Substitutions in a nanobody against a Barstar family protein

The nanobody covers a surface made mostly of loops on a Barstar family protein from Mycobacteriales. Three separate loop segments form the site, together with a few helical residues. All structures here are predictions, and each change in binding is a computational model's assessment of them rather than a measurement.

Target sequence: MSALRARLQDTGYVVRDVRAAKMTTVAGVFDEFAAALQFPFYFGENKDAFDECLADLDDFVGLAFGYVVMVRDAELLLAAEPQQRVWFFDAMDCAARVWAARPTPIAFRVVLQGVPARIRQGFSGEDLPTLRLPS

Starting nanobody sequence: QVKLEESGGGLVQAGRSLRLSCAASEHLSSNYHMGWFRQAPGKERESVAVIYGGTGSTSYADSVKGRFTISRDNAKKTLYLQMNSLKPEDTAVYYCAALDLSNPLETSWGQGTQVTVSS

Co-folded model of the target and the binder:
């Protein structure tokens, strides 16, 4: 974690941590993302508003070469609502596709920490080319 | 890894203009995201203006939009930042950066150039 985060800090990316221990429910996901990614005060705290905010990160956390969300203790993600994990992974993939579909593609990546590698394949479309997660 | 060197900083009065230059050791092609970042005392470094790789579209921080213009001259291997209508809030060290899209975690940074805007 700290080696990867240190490397990311000098890339011109905006890097934000979210804590899966705070995201055991969908409501927790909304709260933690809104705090970490500086969603506006009028954020409606629903899945559609969440998707819209993820597409507007340059307005909230600023202009960058790319955006990275680091999920800490990812085994706890939606642990109280595990049926919602499909929604979360779909939302991250959708956000990545929206950023990639801009006239100039911009990276949006989600890095899971504390989980086996087979789980991470659903987040950024592909494995990150040069990043390695500490187990 | 491309080497970058900024120049053009200095002390200027509010309302005046400066042009920053960033000389690169190799051509700044469509394979790079390129940009200007700044860091004011006691604050984190922030992006100011970016030319994205591929199509070369540009984006600006809201605080500088309409006043600053990023551009590049590929023949001279130089990135520019034209800064008009300068304000005291623009006082910072300005850094040039280039992210090689072939090596997406390998960003090159210049050493920085100080811009100080007096009222």
């Amino acid at each position: 974690m700290s080696a990867l985060r240190a490397r990311l800090q000098d890339t011109g990316y905006v890097v934000r941590d979210v804590r899966a221990a705070k995201m055991t429910t969908v409501a927790g996901v909304f709260d933690e993302f809104a705090a970490a990614l500086q969603f506006p005060f009028y954020f409606g705290e629903n899945k559609d508003a969440f998707d819209e905010c993820l597409a507007d990160l340059d307005d909230f956390v600023g202009l960058a070469f790319g955006y990275v969300v680091m999920v800490r203790d990812a085994e706890l993600l939606l642990a109280a609502e595990p049926q919602q994990r499909v929604w979360f992974f779909d939302a991250m993939d959708c956000a990545a596709r929206v950023w990639a579909a801009r006239p100039t593609p911009i990276a949006f990546r989600v890095v899971l920490q504390g989980v086996p590698a087979r789980i991470r394949q659903g987040f950024s479309g592909e494995d990150l080319p040069t990043l390695r997660l500490p187990s | 890894q491309v080497k970058l060197e900024e120049s053009g900083g200095g002390l200027v009065q509010a309302g005046r203009s400066l042009r920053l230059s960033c000389a690169a050791s190799e051509h700044l092609s469509s394979n790079y995201h390129m940009g200007w970042f700044r860091q004011a005392p006691g604050k984190e470094r922030e992006s100011v203006a970016v030319i994205y790789g591929g199509t070369g579209s540009t984006s600006y921080a809201d605080s500088v939009k309409g006043r600053f213009t990023i551009s590049r001259d590929n023949a001279k291997k130089t990135l520019y930042l034209q800064m008009n209508s300068l304000k005291p809030e623009d006082t910072a060290v300005y850094y040039c950066a280039a992210l090689d899209l072939s090596n997406p975690l390998e960003t090159s940074w210049g050493q920085g150039t100080q811009v100080t805007v007096s009222s």

Numbering is sequential along each chain and follows no antibody scheme. At the start, binder residues H33, F37, V50, A97 and L99 surround target F65. CDR2 reaches target L63, A64, T104 and I106, while CDR3 and framework W109 meet the target segment from R7 to Y13. Each step is compared with the working design, the best sequence up to that point.

Step 1 makes G35D in CDR1, where the glycine only grazes target F65. The substitution is computed to be unfavorable. The variant cannot be placed on the target with confidence, so its contacts are unknown, but a charge beside a phenyl ring is plausibly costly.

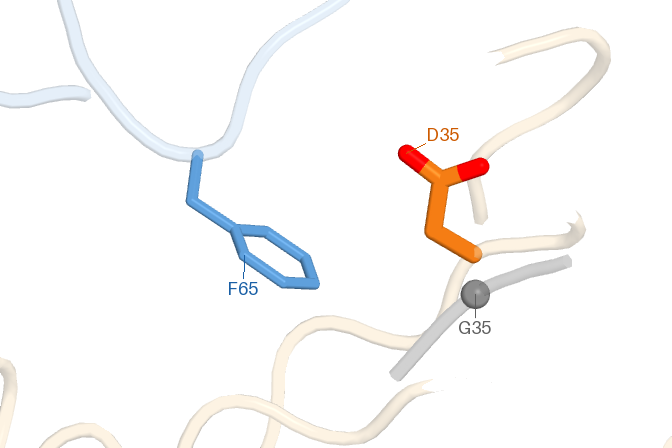
G35D beside target F65, with the old side chain in gray, the new one in orange and target residues in blue. In every panel, a dashed line is a polar contact in that particular model; the discussion ignores those that don't recur across predictions.

Step 2, Y52R, replaces a CDR2 tyrosine that rests against target L63, T104 and I106 and hydrogen bonds to the backbone of A64. The computed effect is unfavorable. No reliable pose emerges; a flexible, charged arginine may be a poor substitute for a ring on this largely nonpolar patch.

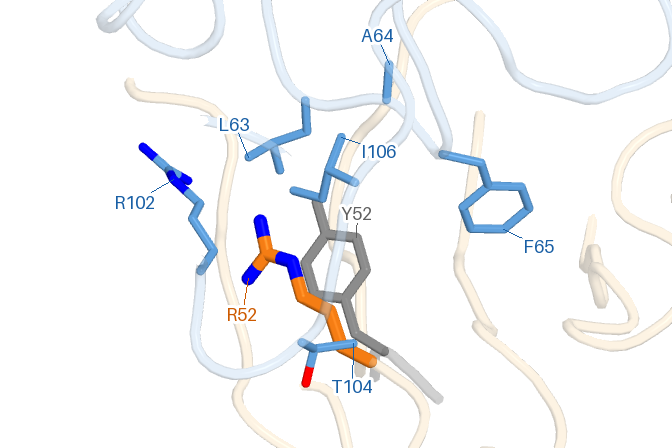
Y52R with target L63, A64, F65, R102, T104 and I106.

In step 3, L105I alters a CDR3 leucine lying against target R7 and L131. This is computed to be unfavorable, and the complex is too uncertain to describe. Branching next to the backbone might disturb the CDR3 loop, although no contacts are available to support that reading.

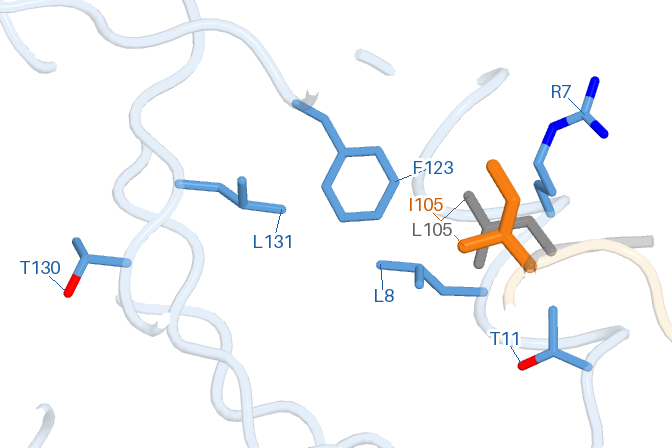
L105I with nearby target residues, including R7, L8, T11 and L131.

Step 4 tries Y52V, removing the tyrosine that spans target L63, A64, T104 and I106. Valine is computed to be unfavorable here and gives no dependable binding geometry. It is nonpolar, but probably lacks the reach and broad face of the ring.

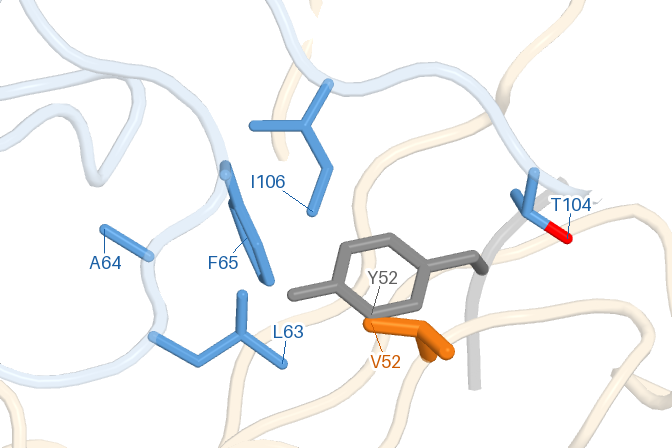
Y52V with target L63, A64, F65, T104 and I106.

Step 5 introduces G53L in CDR2, at a glycine in marginal contact with target T104. It is computed to be favorable and enters the working design. The leucine makes no lasting target contact, but binder H33 now meets target T104 and P105, and binder Y52 also reaches P105. Y52 gives up its contacts with target L63 and A64, and binder S47 loses its hydrogen bond to the L63 backbone. The benefit therefore seems indirect, perhaps arising from a more restricted CDR2 conformation.

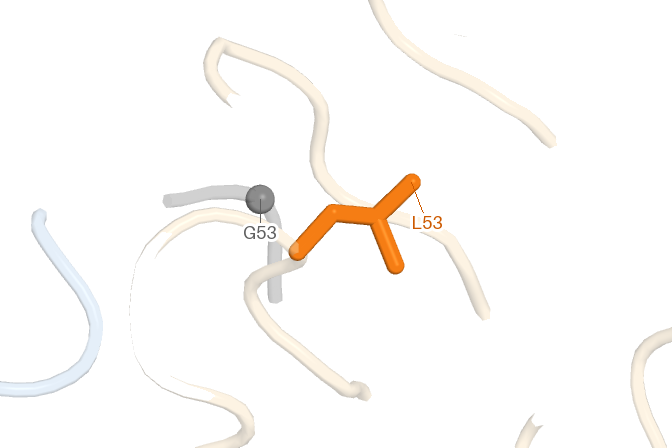
G53L, with no target residue near enough to be drawn.

Step 6 makes H33N in CDR1. The histidine contacts target F65, T104 and P105 and hydrogen bonds to the P105 backbone. The change is computed to be favorable and is carried forward. Asparagine retains the hydrogen bond and the F65 contact, while binder V50 gains a contact with target T104. A smaller polar group may supply the same bond with less crowding.

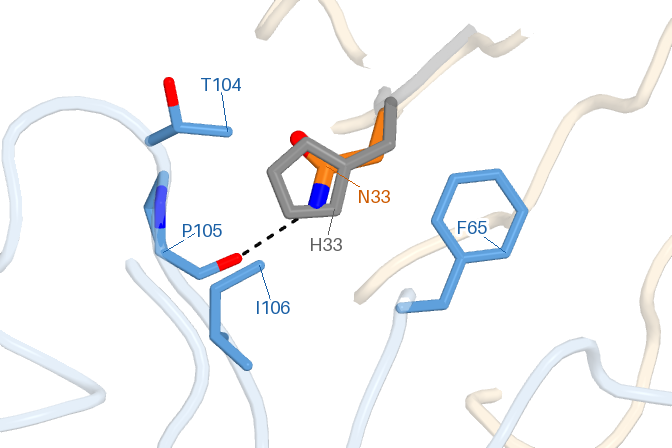
H33N with target F65, T104, P105 and I106.

Step 7 applies G35D to the updated working design, whose glycine still lies at the edge of target F65. The result is computed to be strongly unfavorable. The aspartate presses against F65, and binder V50 loses contact with that ring. The likely cost is stripping water from a carboxylate without giving it a polar partner.

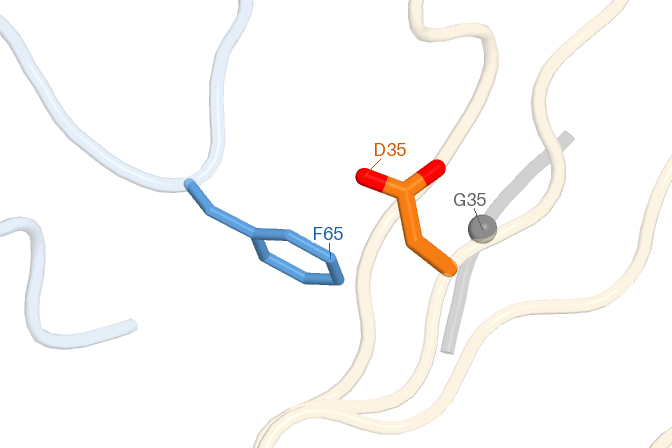
G35D next to target F65.

In step 8, A97F enlarges a CDR3 alanine that sits against target F65. Phenylalanine is computed to be unfavorable. It touches F65 itself, but binder N33 and F37 no longer do, and binder T107 loses its hydrogen bond to the target T11 backbone. New contacts from binder R45 to target D10 and from binder W109 to target T11 apparently do not compensate. The added ring probably crowds the pocket around F65.

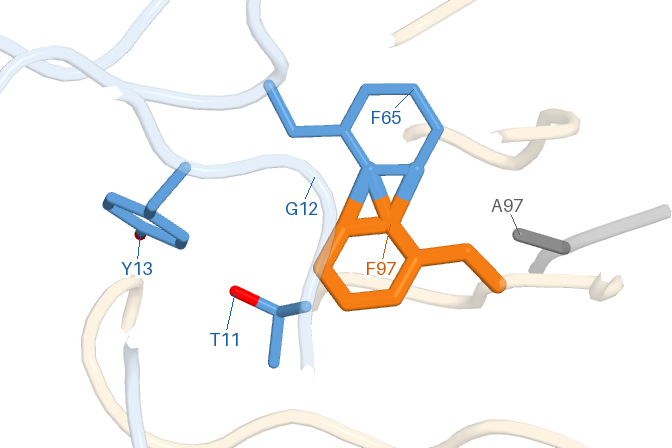
A97F with target T11, G12, Y13 and F65.

Step 9 tests Y52M, with the tyrosine now lying against target T104 and P105. The computed outcome is unfavorable. Methionine reaches the same two residues, so the contacts alone do not explain the difference. Together with the arginine and valine results, it suggests a preference for a flat, rigid ring.

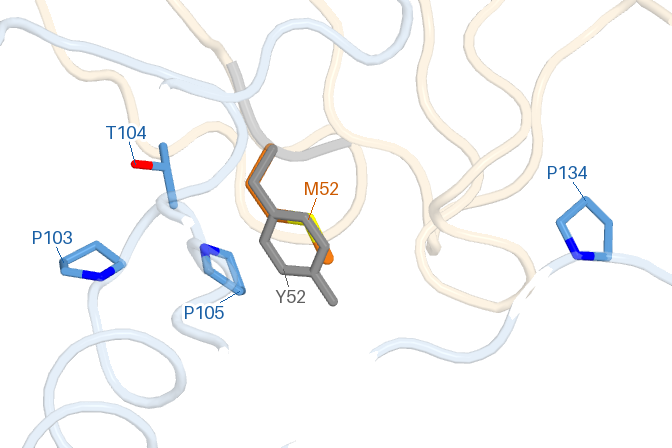
Y52M with target P103, T104, P105 and P134.

Step 10, M34I, changes a CDR1 methionine that scarcely reaches target F65. It is computed to be neutral, and the working design keeps methionine. Isoleucine is equally peripheral, consistent with a side chain that contributes little to the interface.

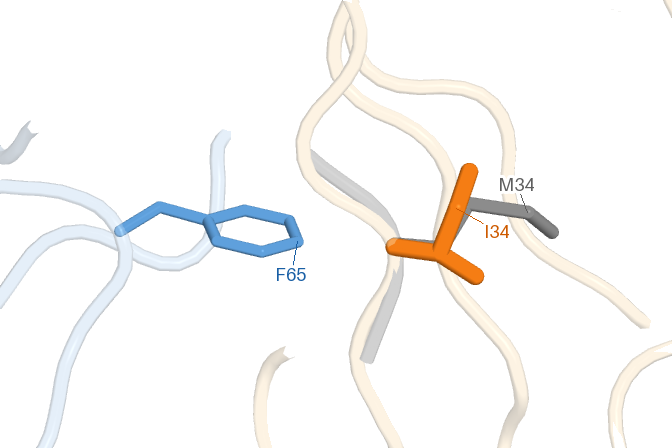
M34I near target F65.

Step 11 makes V50P in CDR2, where valine contacts target L63, F65 and T104. Proline is computed to be highly unfavorable. Only the T104 contact survives, and binder S59 loses a hydrogen bond to that residue. Proline lacks a backbone NH and constrains the chain, so it may distort the strand supporting this part of the interface.

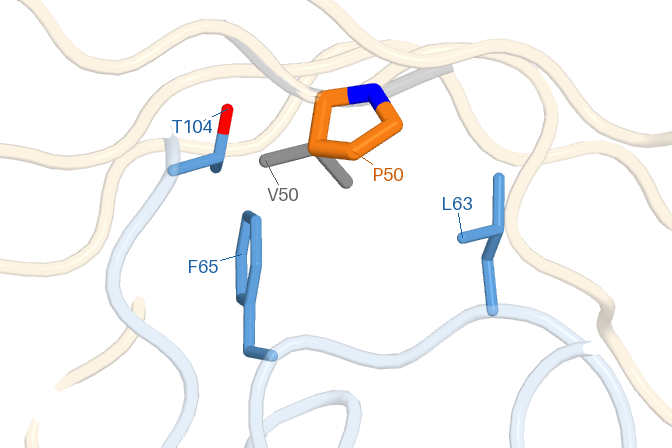
V50P with target L63, F65 and T104.

In step 12, N31F replaces a CDR1 asparagine that has no persistent target contact. The substitution is computed to be unfavorable. Phenylalanine finds no steady partner either, although binder Y32 gains a contact with target P105 and binder S57 a hydrogen bond to the target P103 backbone. These changes leave the outcome unexplained.

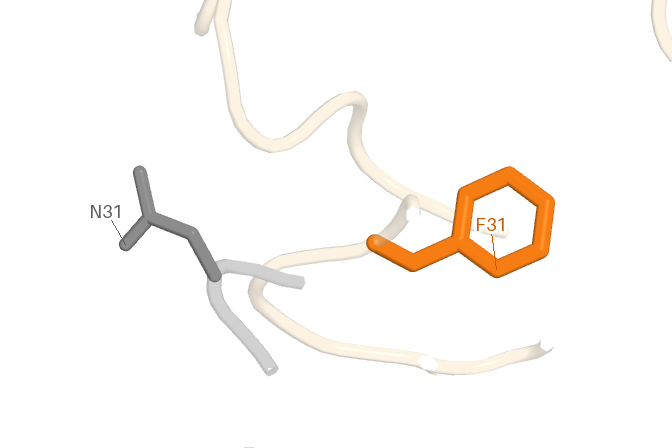
N31F, with the previous binder overlaid on the new pose and no target residue close enough to show.

Step 13 tries V50Q at the valine touching target L63, F65 and T104. The computed effect is neutral, and valine stays. Glutamine keeps the L63 and F65 contacts and exchanges the one with T104 for a hydrogen bond to the target A64 backbone. Gain and loss may roughly cancel.

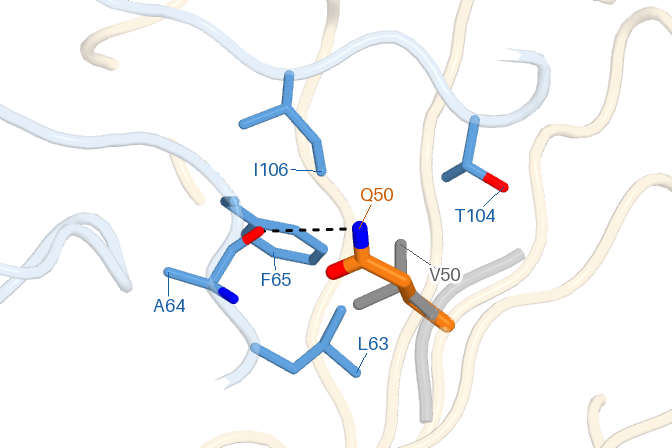
V50Q with target L63, A64, F65, T104 and I106.

Step 14 makes S57M in CDR2. The serine touches target P103 and hydrogen bonds to target T104 through both its backbone and its side chain. Predicted binding is essentially unchanged, and the substitution is not kept. Methionine retains only the P103 contact, suggesting that those hydrogen bonds offer little net benefit over bonds to water.

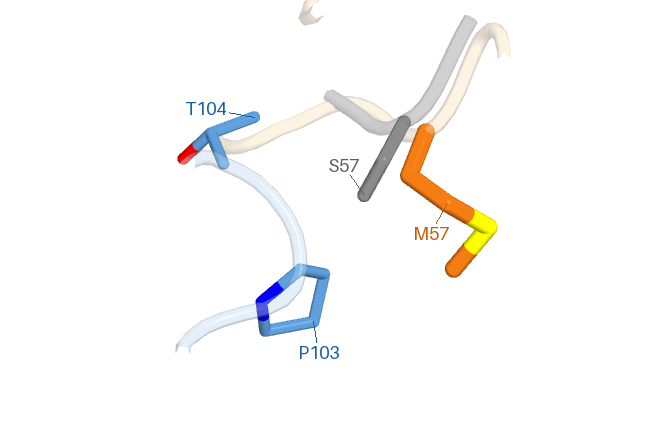
S57M with target P103 and T104.

Step 15, L105G, removes a CDR3 side chain that now only brushes target R7, L8 and T11. This is computed to be neutral, so leucine remains. Glycine lies loosely near target T11, Y13 and L133, and the hydrogen bond from the binder P104 backbone to target Y13 disappears. The leucine seems dispensable in this design, so the earlier isoleucine result may reflect its branching or the different sequence context.

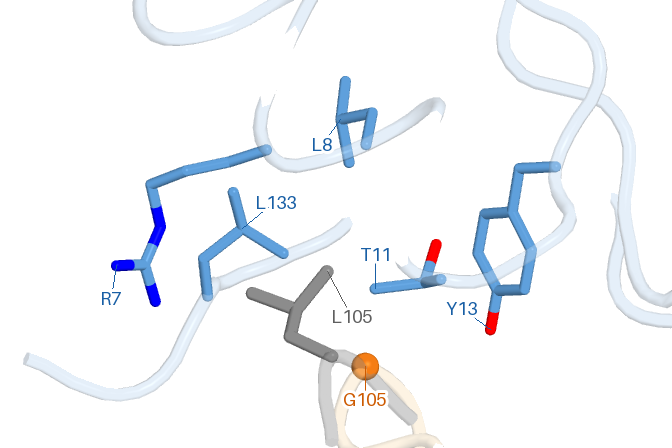
L105G with target R7, L8, T11, Y13 and L133.

Step 16 introduces G35Y at the CDR1 glycine bordering target F65. Tyrosine is computed to be favorable and joins the working design. It lies against target A64 and F65 and hydrogen bonds to the A64 backbone. Binder S47 regains its bond to the target L63 backbone and binder W109 reaches F65, while binder N33 and V50 withdraw from F65 and V50 also leaves L63. Unlike aspartate, tyrosine probably fills this space with a surface suited to the phenyl ring while finding a partner for its polar tip.

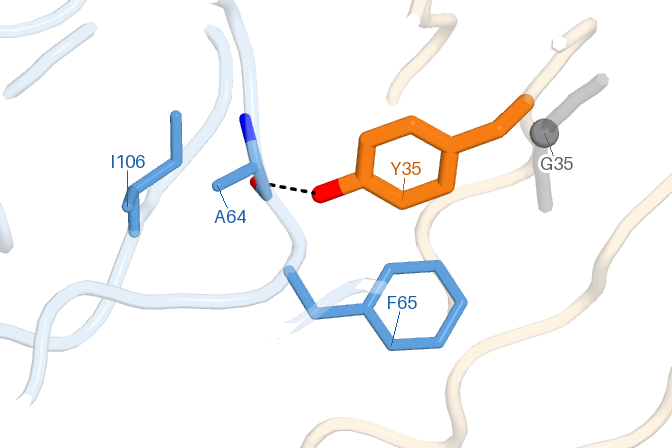
G35Y with target A64, F65 and I106.

The best design overall is H33N+G35Y+G53L, which is computed to be far more favorable than the starting nanobody and has a confidently predicted interface.

Final nanobody sequence: QVKLEESGGGLVQAGRSLRLSCAASEHLSSNYNMYWFRQAPGKERESVAVIYLGTGSTSYADSVKGRFTISRDNAKKTLYLQMNSLKPEDTAVYYCAALDLSNPLETSWGQGTQVTVSS

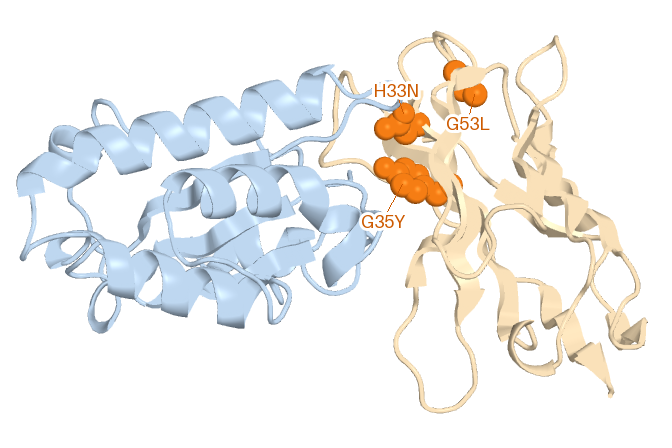
The whole final complex, with the target in pale blue, the binder in pale orange and the side chains of H33N+G35Y+G53L as orange spheres.

The predictions favor a binder that encloses target F65 in aromatic and aliphatic side chains and hydrogen bonds to the neighboring loop backbones. Binder Y35, F37, A97, L99, T107 and W109 form the enclosure, with tyrosine preferred at position 35 and a small residue at 97. Binder N33, Y35 and S47 bond to the backbone of target P105, A64 and L63, respectively, and position 33 does better with the compact asparagine than with histidine. Against target T104 and P105, tyrosine is preferred at binder position 52, with apparently indirect help from leucine at 53. Position 50 accepts valine or glutamine, and positions 34, 57 and 105 each tolerate at least one replacement.

The binder changes that the predictions disfavor are a negative charge at 35 and proline at 50 above all, followed by a bulky ring at 97, loss of the ring at 52 and, for less clear reasons, phenylalanine at 31 or isoleucine at 105.